User: A loop proline, followed by a leucine and an aspartate, marks a site on sarcosine oxidase subunit gamma from Aurantimonadaceae. What does a 65-residue minibinder need there?

The target: MLEVNLARRAPAIHLDARAIAGPVKITLQPSSGRLSFRAKQKAIAGSTEVAGFTVDGPVNSRRENLGLASLRLGPDEWMFLCDESETEAVVANVSRSLDNVAHSLVDVSHRDVTFEVTGKDAEAVINSGCPLDLSLSAFPVGSATRTVLGKTEIVLARITEITWRVTCWRSFGSYVQGYLADAALDFA

The starting binder: MTEFQKIVKELAKKANTLGEFLELLVDYLEKTLNLSSEEFRKEASRLWDLYQEYYAENPDEFFNR

Predicted starting complex, target first:
Amino acid sequence: MLEVNLARRAPAIHLDARAIAGPVKITLQPSSGRLSFRAKQKAIAGSTEVAGFTVDGPVNSRRENLGLASLRLGPDEWMFLCDESETEAVVANVSRSLDNVAHSLVDVSHRDVTFEVTGKDAEAVINSGCPLDLSLSAFPVGSATRTVLGKTEIVLARITEITWRVTCWRSFGSYVQGYLADAALDFA
Amino acid sequence: MTEFQKIVKELAKKANTLGEFLELLVDYLEKTLNLSSEEFRKEASRLWDLYQEYYAENPDEFFNR
């Protein structure tokens, strides 16, 4: 009774952590550091990195440097990803690196959850709910974008030809996990 | 400004969220253009790219800031 009541009232933080088995594998990722970074292109022009994060990649790219990943989601918008344990140090390092530069940095680590979707049919599973062209030619390895999956906004990244990361707000995690699982059944 | 750029600007003004913009974009493509699934996705990606360019030029007009 108590465990049932806690699960019924708990927020999406009680997502099923087990991998969803099958030819398309869906795995809830562990907690990570996630920082929403914004700065005008002119303000950081000429910089290749900010505190170890690549910032000179094209819009809709994901770049990684020594475990620090950056997704460029717009001309002046990045998502910085790191190990959860490094988040406080990263915040301090960005602030120090950009002391004289107008920017914003918001820790959104606890707002979001990420699913890894892997398998030869992962592209088709995701594209069943995403309106964009996700073929390799249109969305190659190292691509990242804001988009939708069904009715929910996501951040989508292609890590390898068959491995994807799907990030959403924690409150929508059960919807996204269920959507991906249901779509994956067509490939079992 | 091309016809598609005008469409993107009009849809962006109507939307309050990214999800709303993408829904309006999909609705436009379904109602206005008779496209195969492959053509639909190519056009959706093209219009999404134009939206991001318009956003770059007009950042204060957008909801995902």
């Amino acid at each position: 009774m108590l465990e049932v009541n806690l699960a019924r009232r708990a927020p999406a933080i009680h997502l099923d952590a087990r991998a969803i088995a099958g030819p398309v594998k869906i795995t809830l990722q562990p907690s990570s550091g996630r920082l929403s970074f914004r700065a005008k292109q002119k303000a950081i022009a000429g910089s290749t990195e900010v505190a170890g994060f690549t910032v000179d990649g094209p819009v809709n790219s994901r770049r990684e440097n020594l475990g620090l990943a950056s997704l460029r989601l717009g001309p002046d918008e990045w998502m910085f990803l790191c190990d959860e344990s490094e988040t406080e140090a990263v915040v301090a390092n960005v602030s120090r690196s950009l002391d004289n530069v107008a920017h914003s940095l918001v820790d959104v680590s606890h707002r979001d959850v990420t699913f890894e979707v892997t398998g030869k049919d992962a592209e088709a599973v995701i594209n069943s709910g995403c309106p964009l062209d996700l073929s390799l030619s249109a969305f190659p390895v190292g691509s990242a974008t804001r988009t939708v999956l069904g009715k929910t906004e996501i951040v989508l990244a292609r890590i390898t030809e068959i491995t994807w990361r799907v990030t959403c707000w924690r409150s929508f995690g059960s919807y996204v996990q269920g959507y991906l699982a249901d779509a994956a059944l067509d490939f079992a | 400004m091309t016809e598609f750029q005008k469409i993107v600007k009009e849809l962006a003004k109507k939307a309050n969220t990214l999800g709303e913009f993408l829904e309006l974009l999909v609705d436009y493509l379904e109602k206005t253009l008779n496209l195969s699934s492959e053509e639909f996705r190519k056009e959706a990606s093209r219009l999404w790219d134009l939206y991001q360019e318009y956003y770059a030029e007009n950042p204060d007009e957008f909801f995902n800031r």

Advisor: All the structures and binding outcomes here come from computation, and none from measurement. On binder helix 2, L18, L22 and V26 rest against the target. On binder helix 3, R41 and S45 hydrogen-bond to the target's backbone, while W48 lies against target L132 and bonds to T145. This is our initial working design, and each variant is compared with the best so far.

User: Binder A44, on helix 3, grazes target P131 and L132. After A44Q, how well does this binder bind?

Advisor: Probably far less well than before. The prediction gives no reliable placement on the target, so the new contacts are unknown. There may be too little room beside that loop for glutamine.

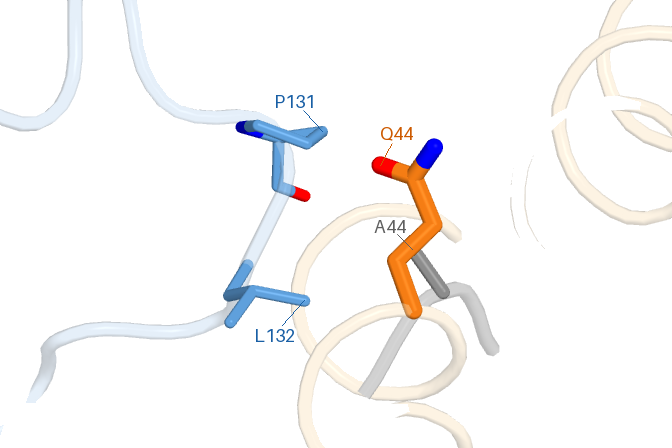
A44Q laid onto the earlier design's pose near target P131 and L132, with the old side chain gray, the new one orange and target residues blue. Only one of the repeated predictions is pictured each time, with dashes for its possible hydrogen bonds; the text goes by what most predictions agree on, which may be fewer bonds.

User: Binder K42, also on helix 3, brushes target D133. Does the binder bind better with K42Y?

Advisor: No, it is predicted to bind much worse, and its position becomes uncertain. The bulky, rigid ring may fit poorly at this edge of the interface.

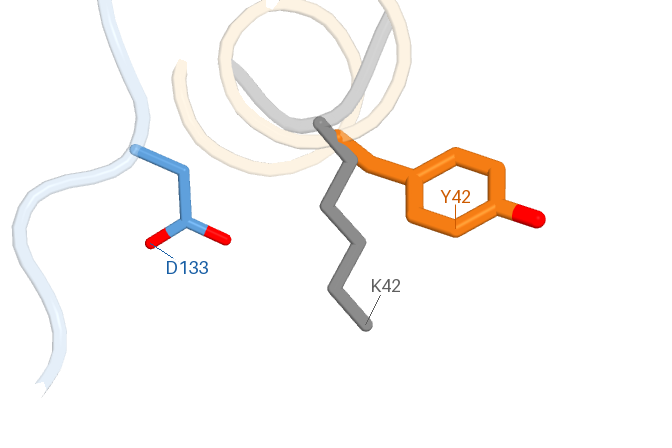
K42Y overlaid on the earlier pose, beside target D133.

User: Its neighbor R41 hydrogen-bonds to the backbone of target N127 and lies along N127, L132 and D133. Does R41W improve or worsen binding?

Advisor: It worsens predicted binding greatly, leaving no dependable model of the complex. Tryptophan probably cannot reproduce arginine's combination of a flexible stem and a far-reaching hydrogen-bond donor.

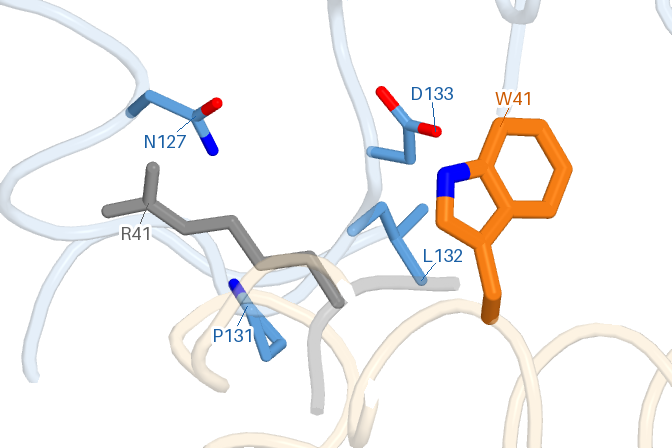
R41W overlaid on the earlier pose, with target N127, P131, L132 and D133.

User: Binder G19, on helix 2, bonds through its backbone to target E153. In which direction does G19K+K42D, which also replaces the lysine beside target D133, push binding?

Advisor: Steeply downward in the prediction, with no settled binding arrangement. Lysine could crowd glycine's close approach, and aspartate could repel target D133, but their effects cannot be separated.

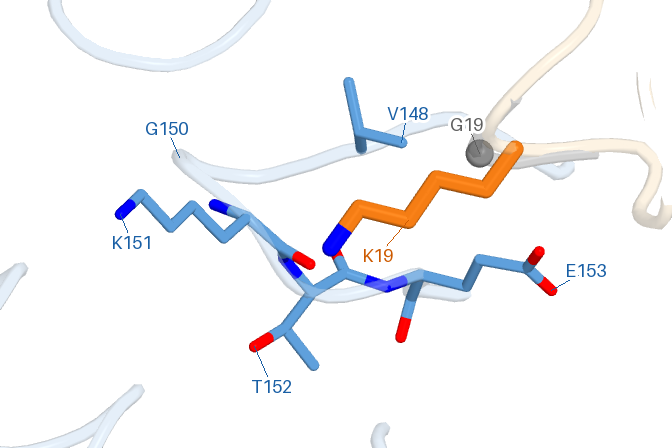
G19K overlaid on the earlier pose, near target V148, K151 and E153.

User: Binder L18 leans against target R146. Any binding benefit from L18F?

Advisor: None; it is a predicted liability. The binder's placement is unclear, though a broad aromatic ring may suit this spot less well than leucine does.

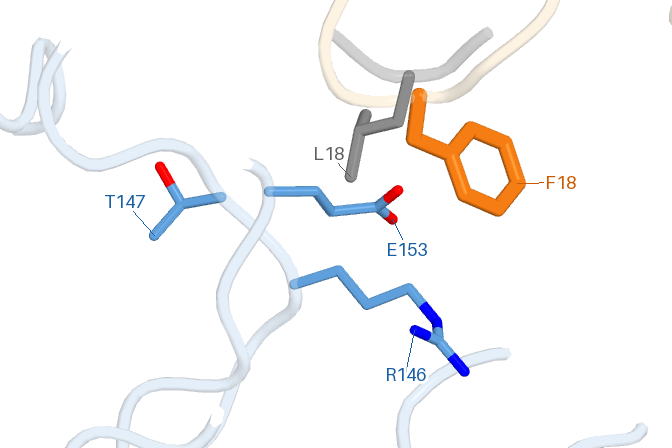
L18F with target R146, T147 and E153.

User: Binder F40, on helix 3, has no consistent target contact, and binder N64, in the terminal loop, just reaches target R38. Should F40Y+N64D be carried forward?

Advisor: No; it is expected to undermine binding. The modelled complex is unreliable, and the sparse original contacts do not reveal whether the added hydroxyl or the negative charge is responsible.

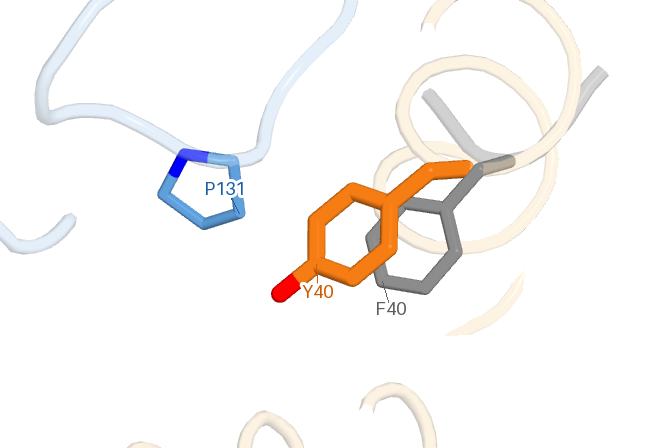
F40Y beside target P131.

User: L18F+A44L changes the leucine against target R146 and the alanine near target P131 and L132. How well does this variant bind?

Advisor: Probably far less well, with no trustworthy placement. The drop exceeds that for L18F alone, which suggests that leucine, like glutamine, is too large for binder position 44.

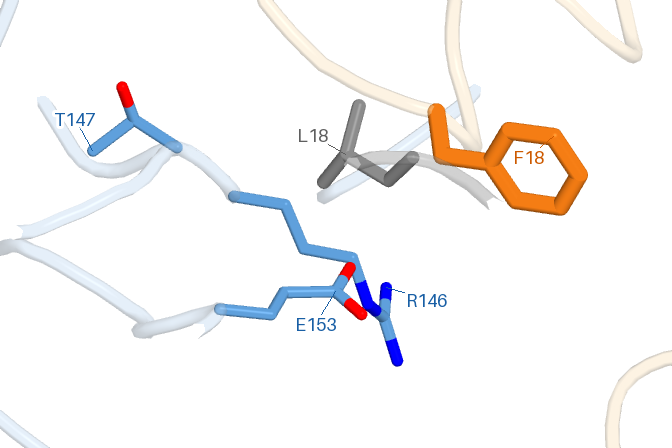
L18F, from L18F+A44L, with target R146, T147 and E153.

User: Binder L25, on helix 2, makes no lasting contact with the target. Does the binder bind better with L25M?

Advisor: Yes, it is predicted to, and L25M enters the working design. Methionine makes no lasting target contact either, so the contacts do not explain the gain. Its flexibility might help the binder's helices settle together.

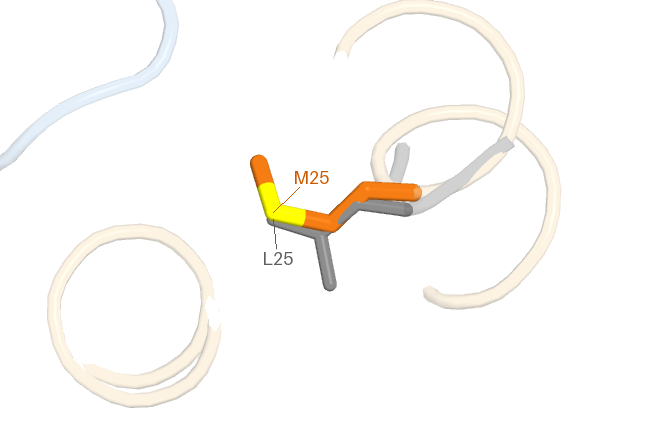
L25M, with no target residue close enough to draw.

User: Binder Y55, on helix 3, also lacks a regular partner on the target. Does Y55R improve or worsen binding?

Advisor: It greatly improves predicted binding and is kept. R55 rests against target P75, although it also approaches the positive charge of target R38. Binder Q52 gives up its hydrogen bond to target N60 while gaining contact with V59 and a bond to the L73 backbone. The backbone of binder F63 now bonds to target R38. Arginine may seat this whole end of the binder well enough to outweigh the repulsion.

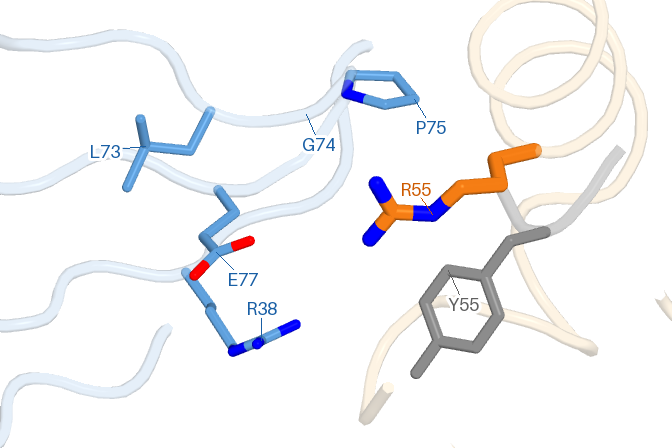
Y55R with target R38, L73, G74, P75 and E77.

User: In the working design, binder L22 sits against target T147. Which way does L22S push binding?

Advisor: Sharply downward, by the prediction. Serine touches target V148 instead. Being small and polar, it probably leaves unfilled much of the space that leucine occupies against this strand.

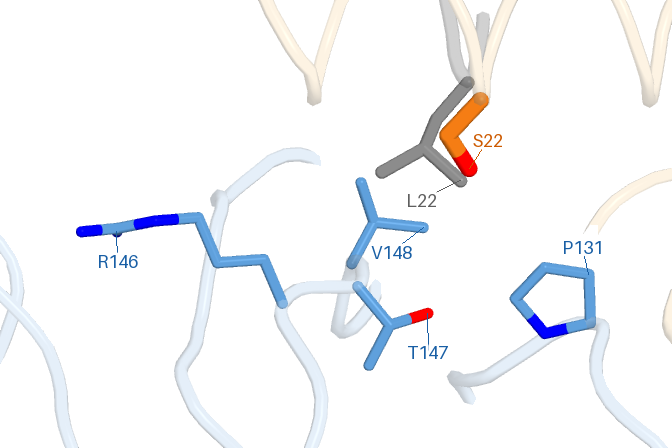
L22S with target P131, R146, T147 and V148.

User: Binder L18 still meets target R146, while binder E43, on helix 3, has no stable target contact. Any benefit from L18P+E43K?

Advisor: Yes, a predicted benefit, and both edits join the working design. P18 only skims target R146, and binder R55 gains a salt bridge to target E77. Meanwhile, target E153 loses its bond to binder G19 and has the like-charged binder E23 nearby. Proline may suit the beginning of helix 2, or lysine may improve the charge balance, but neither edit is tested alone.

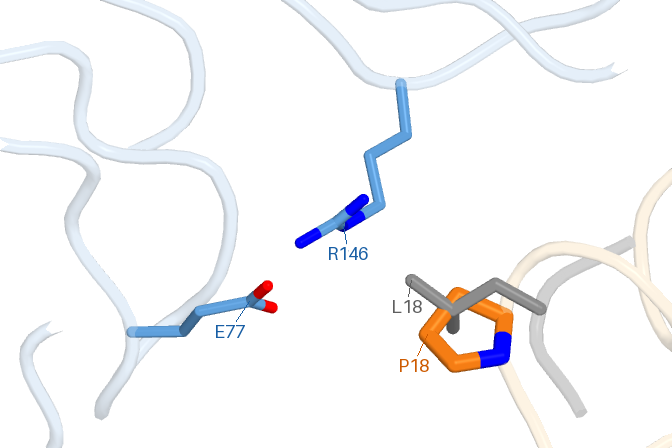
L18P with target E77 and R146.

User: Binder Q52, on helix 3, now touches target V59 and bonds to the L73 backbone and, once again, N60. Should Q52N be carried forward?

Advisor: It is optional; predicted binding is about the same, so Q52 stays. The shorter asparagine keeps the V59 contact but loses the hydrogen bonds. Binder R55 loses both its salt bridge to target E77 and its unfavorable closeness to R38, changes that may partly cancel.

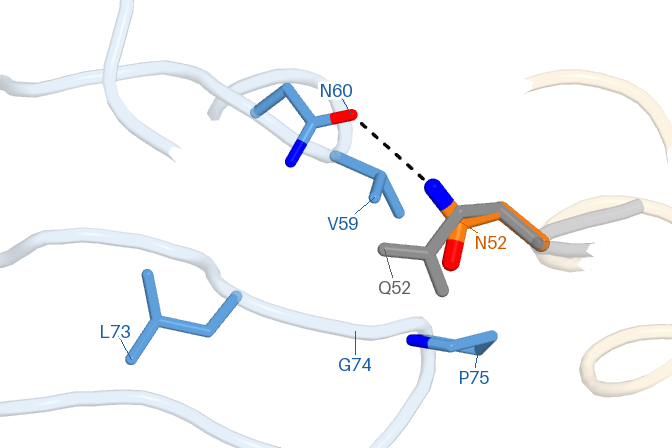
Q52N with target V59, N60, L73, G74 and P75.

User: Binder A44 still grazes target P131 and L132, and binder P59, on helix 4, lightly meets target K40 and D76. After A44E+P59I, how well does it bind?

Advisor: Probably much less well, and no clear docking emerges. Crowding at binder position 44 would fit the glutamine and leucine results, although P59I may contribute too.

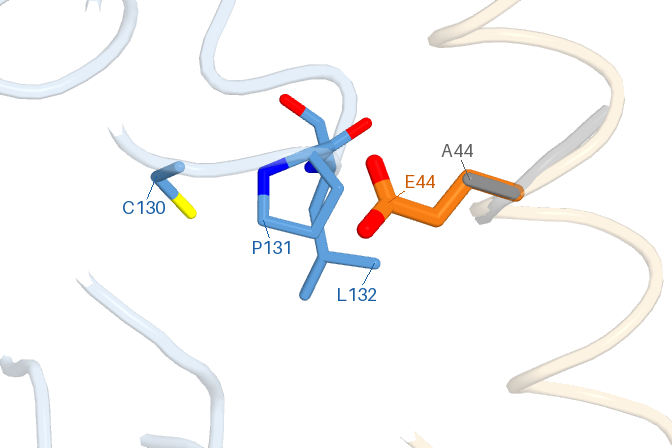
A44E overlaid on the earlier pose, with target C130, P131 and L132.

User: Binder R55 lies on target P75, pairs with E77 and sits near R38. Does the binder bind better with R55A?

Advisor: No, it is predicted to bind far worse. Alanine still touches P75, but the salt bridge goes. Binder Q52 lets go of target V59 and L73, and binder R65 loses its backbone bond to target R38. Since tyrosine also fares much worse here, arginine's reach and charge probably support the surrounding contacts.

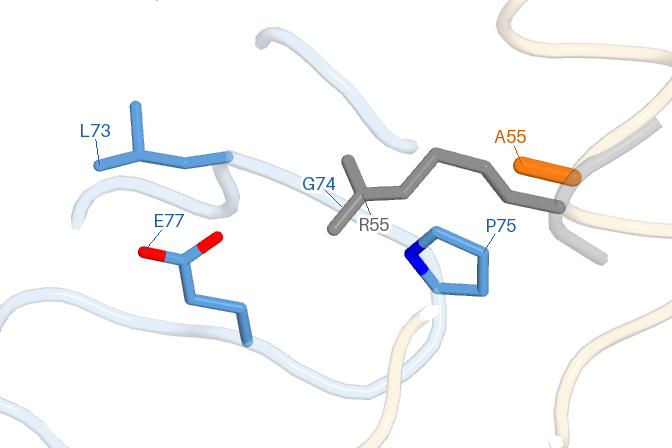
R55A with target L73, G74, P75 and E77.

User: Returning to binder L22, against target T147, does L22I improve or worsen binding?

Advisor: Neither; it looks neutral in the prediction, and leucine stays. Isoleucine contacts target T147 and V148. Taken with the serine result, this suggests that hydrophobic bulk matters more than exact branching.

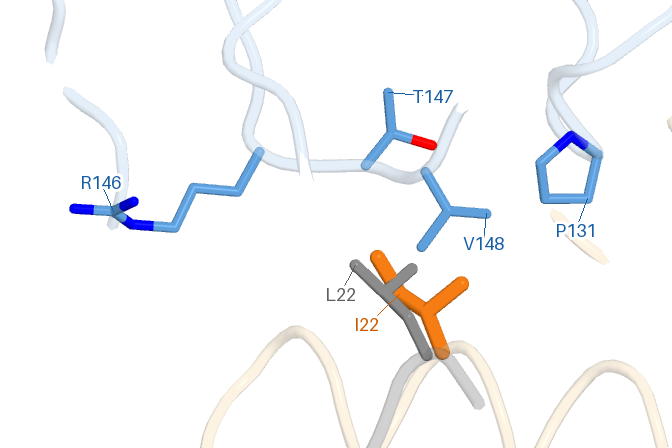
L22I with target P131, R146, T147 and V148.

User: Binder K42 still brushes target D133. In which direction does K42M push binding?

Advisor: Predicted binding stays put, as does the working design. Methionine brushes D133 just as lightly, so the positive charge seems dispensable. Both side chains are slender and flexible, which may be what tyrosine lacks.

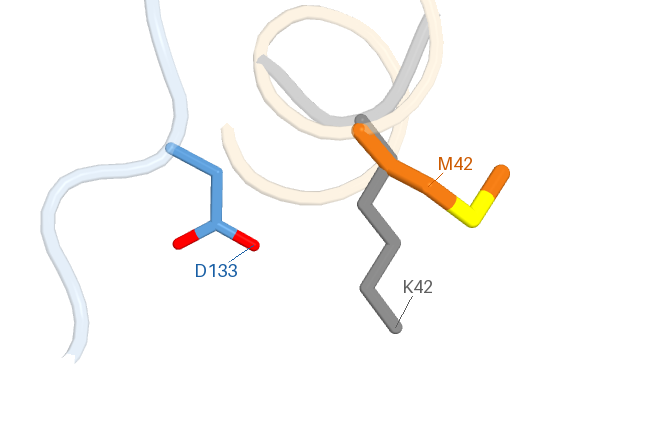
K42M beside target D133.

User: Which design comes out best overall?

Advisor: The one carrying L18P+L25M+E43K+Y55R. It is predicted to bind far better than the start, and its interface is modelled with confidence.

Its sequence: MTEFQKIVKELAKKANTPGEFLELMVDYLEKTLNLSSEEFRKKASRLWDLYQEYRAENPDEFFNR

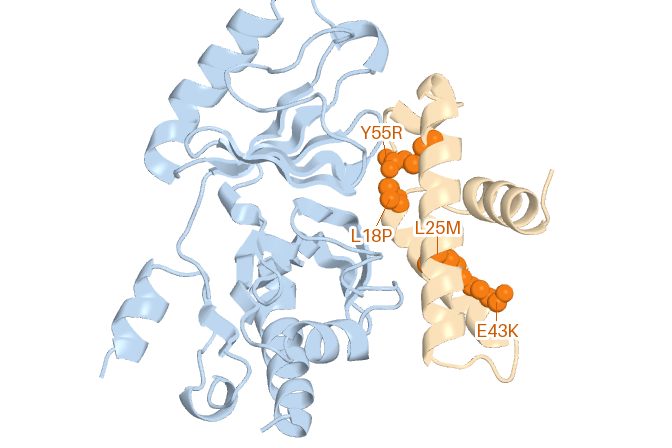
The whole final complex, with the target pale blue, the binder pale orange and side chains that differ from the start as orange spheres.

User: So what does this target want from a binder?

Advisor: The predictions favor arginine at binder position 55, reaching across target P75 to E77, and leucine or isoleucine at 22, against target T147. Around the target's P131 loop, they favor arginine at binder position 41, a small alanine at 44 and a flexible lysine or methionine at 42. Binder position 52 accepts glutamine or asparagine. Binder M25 and the P18 and K43 pair are also favored, for less certain reasons.

Other modelled contacts are not tested individually. Binder V26 and F40 cover target P131, binder S45 bonds to the backbone of target D133, and binder W48 meets target L132, T145 and R146. At the far end, binder D60 pairs with target K40, and binder F63 nestles among target R38, A39, K40 and D76.

The predictions disfavor larger side chains at binder position 44, the aromatic replacements at 18, 41 and 42, serine at 22, and alanine or tyrosine at 55. G19K+K42D, F40Y+N64D and A44E+P59I also look worth avoiding, though each is judged only as a pair.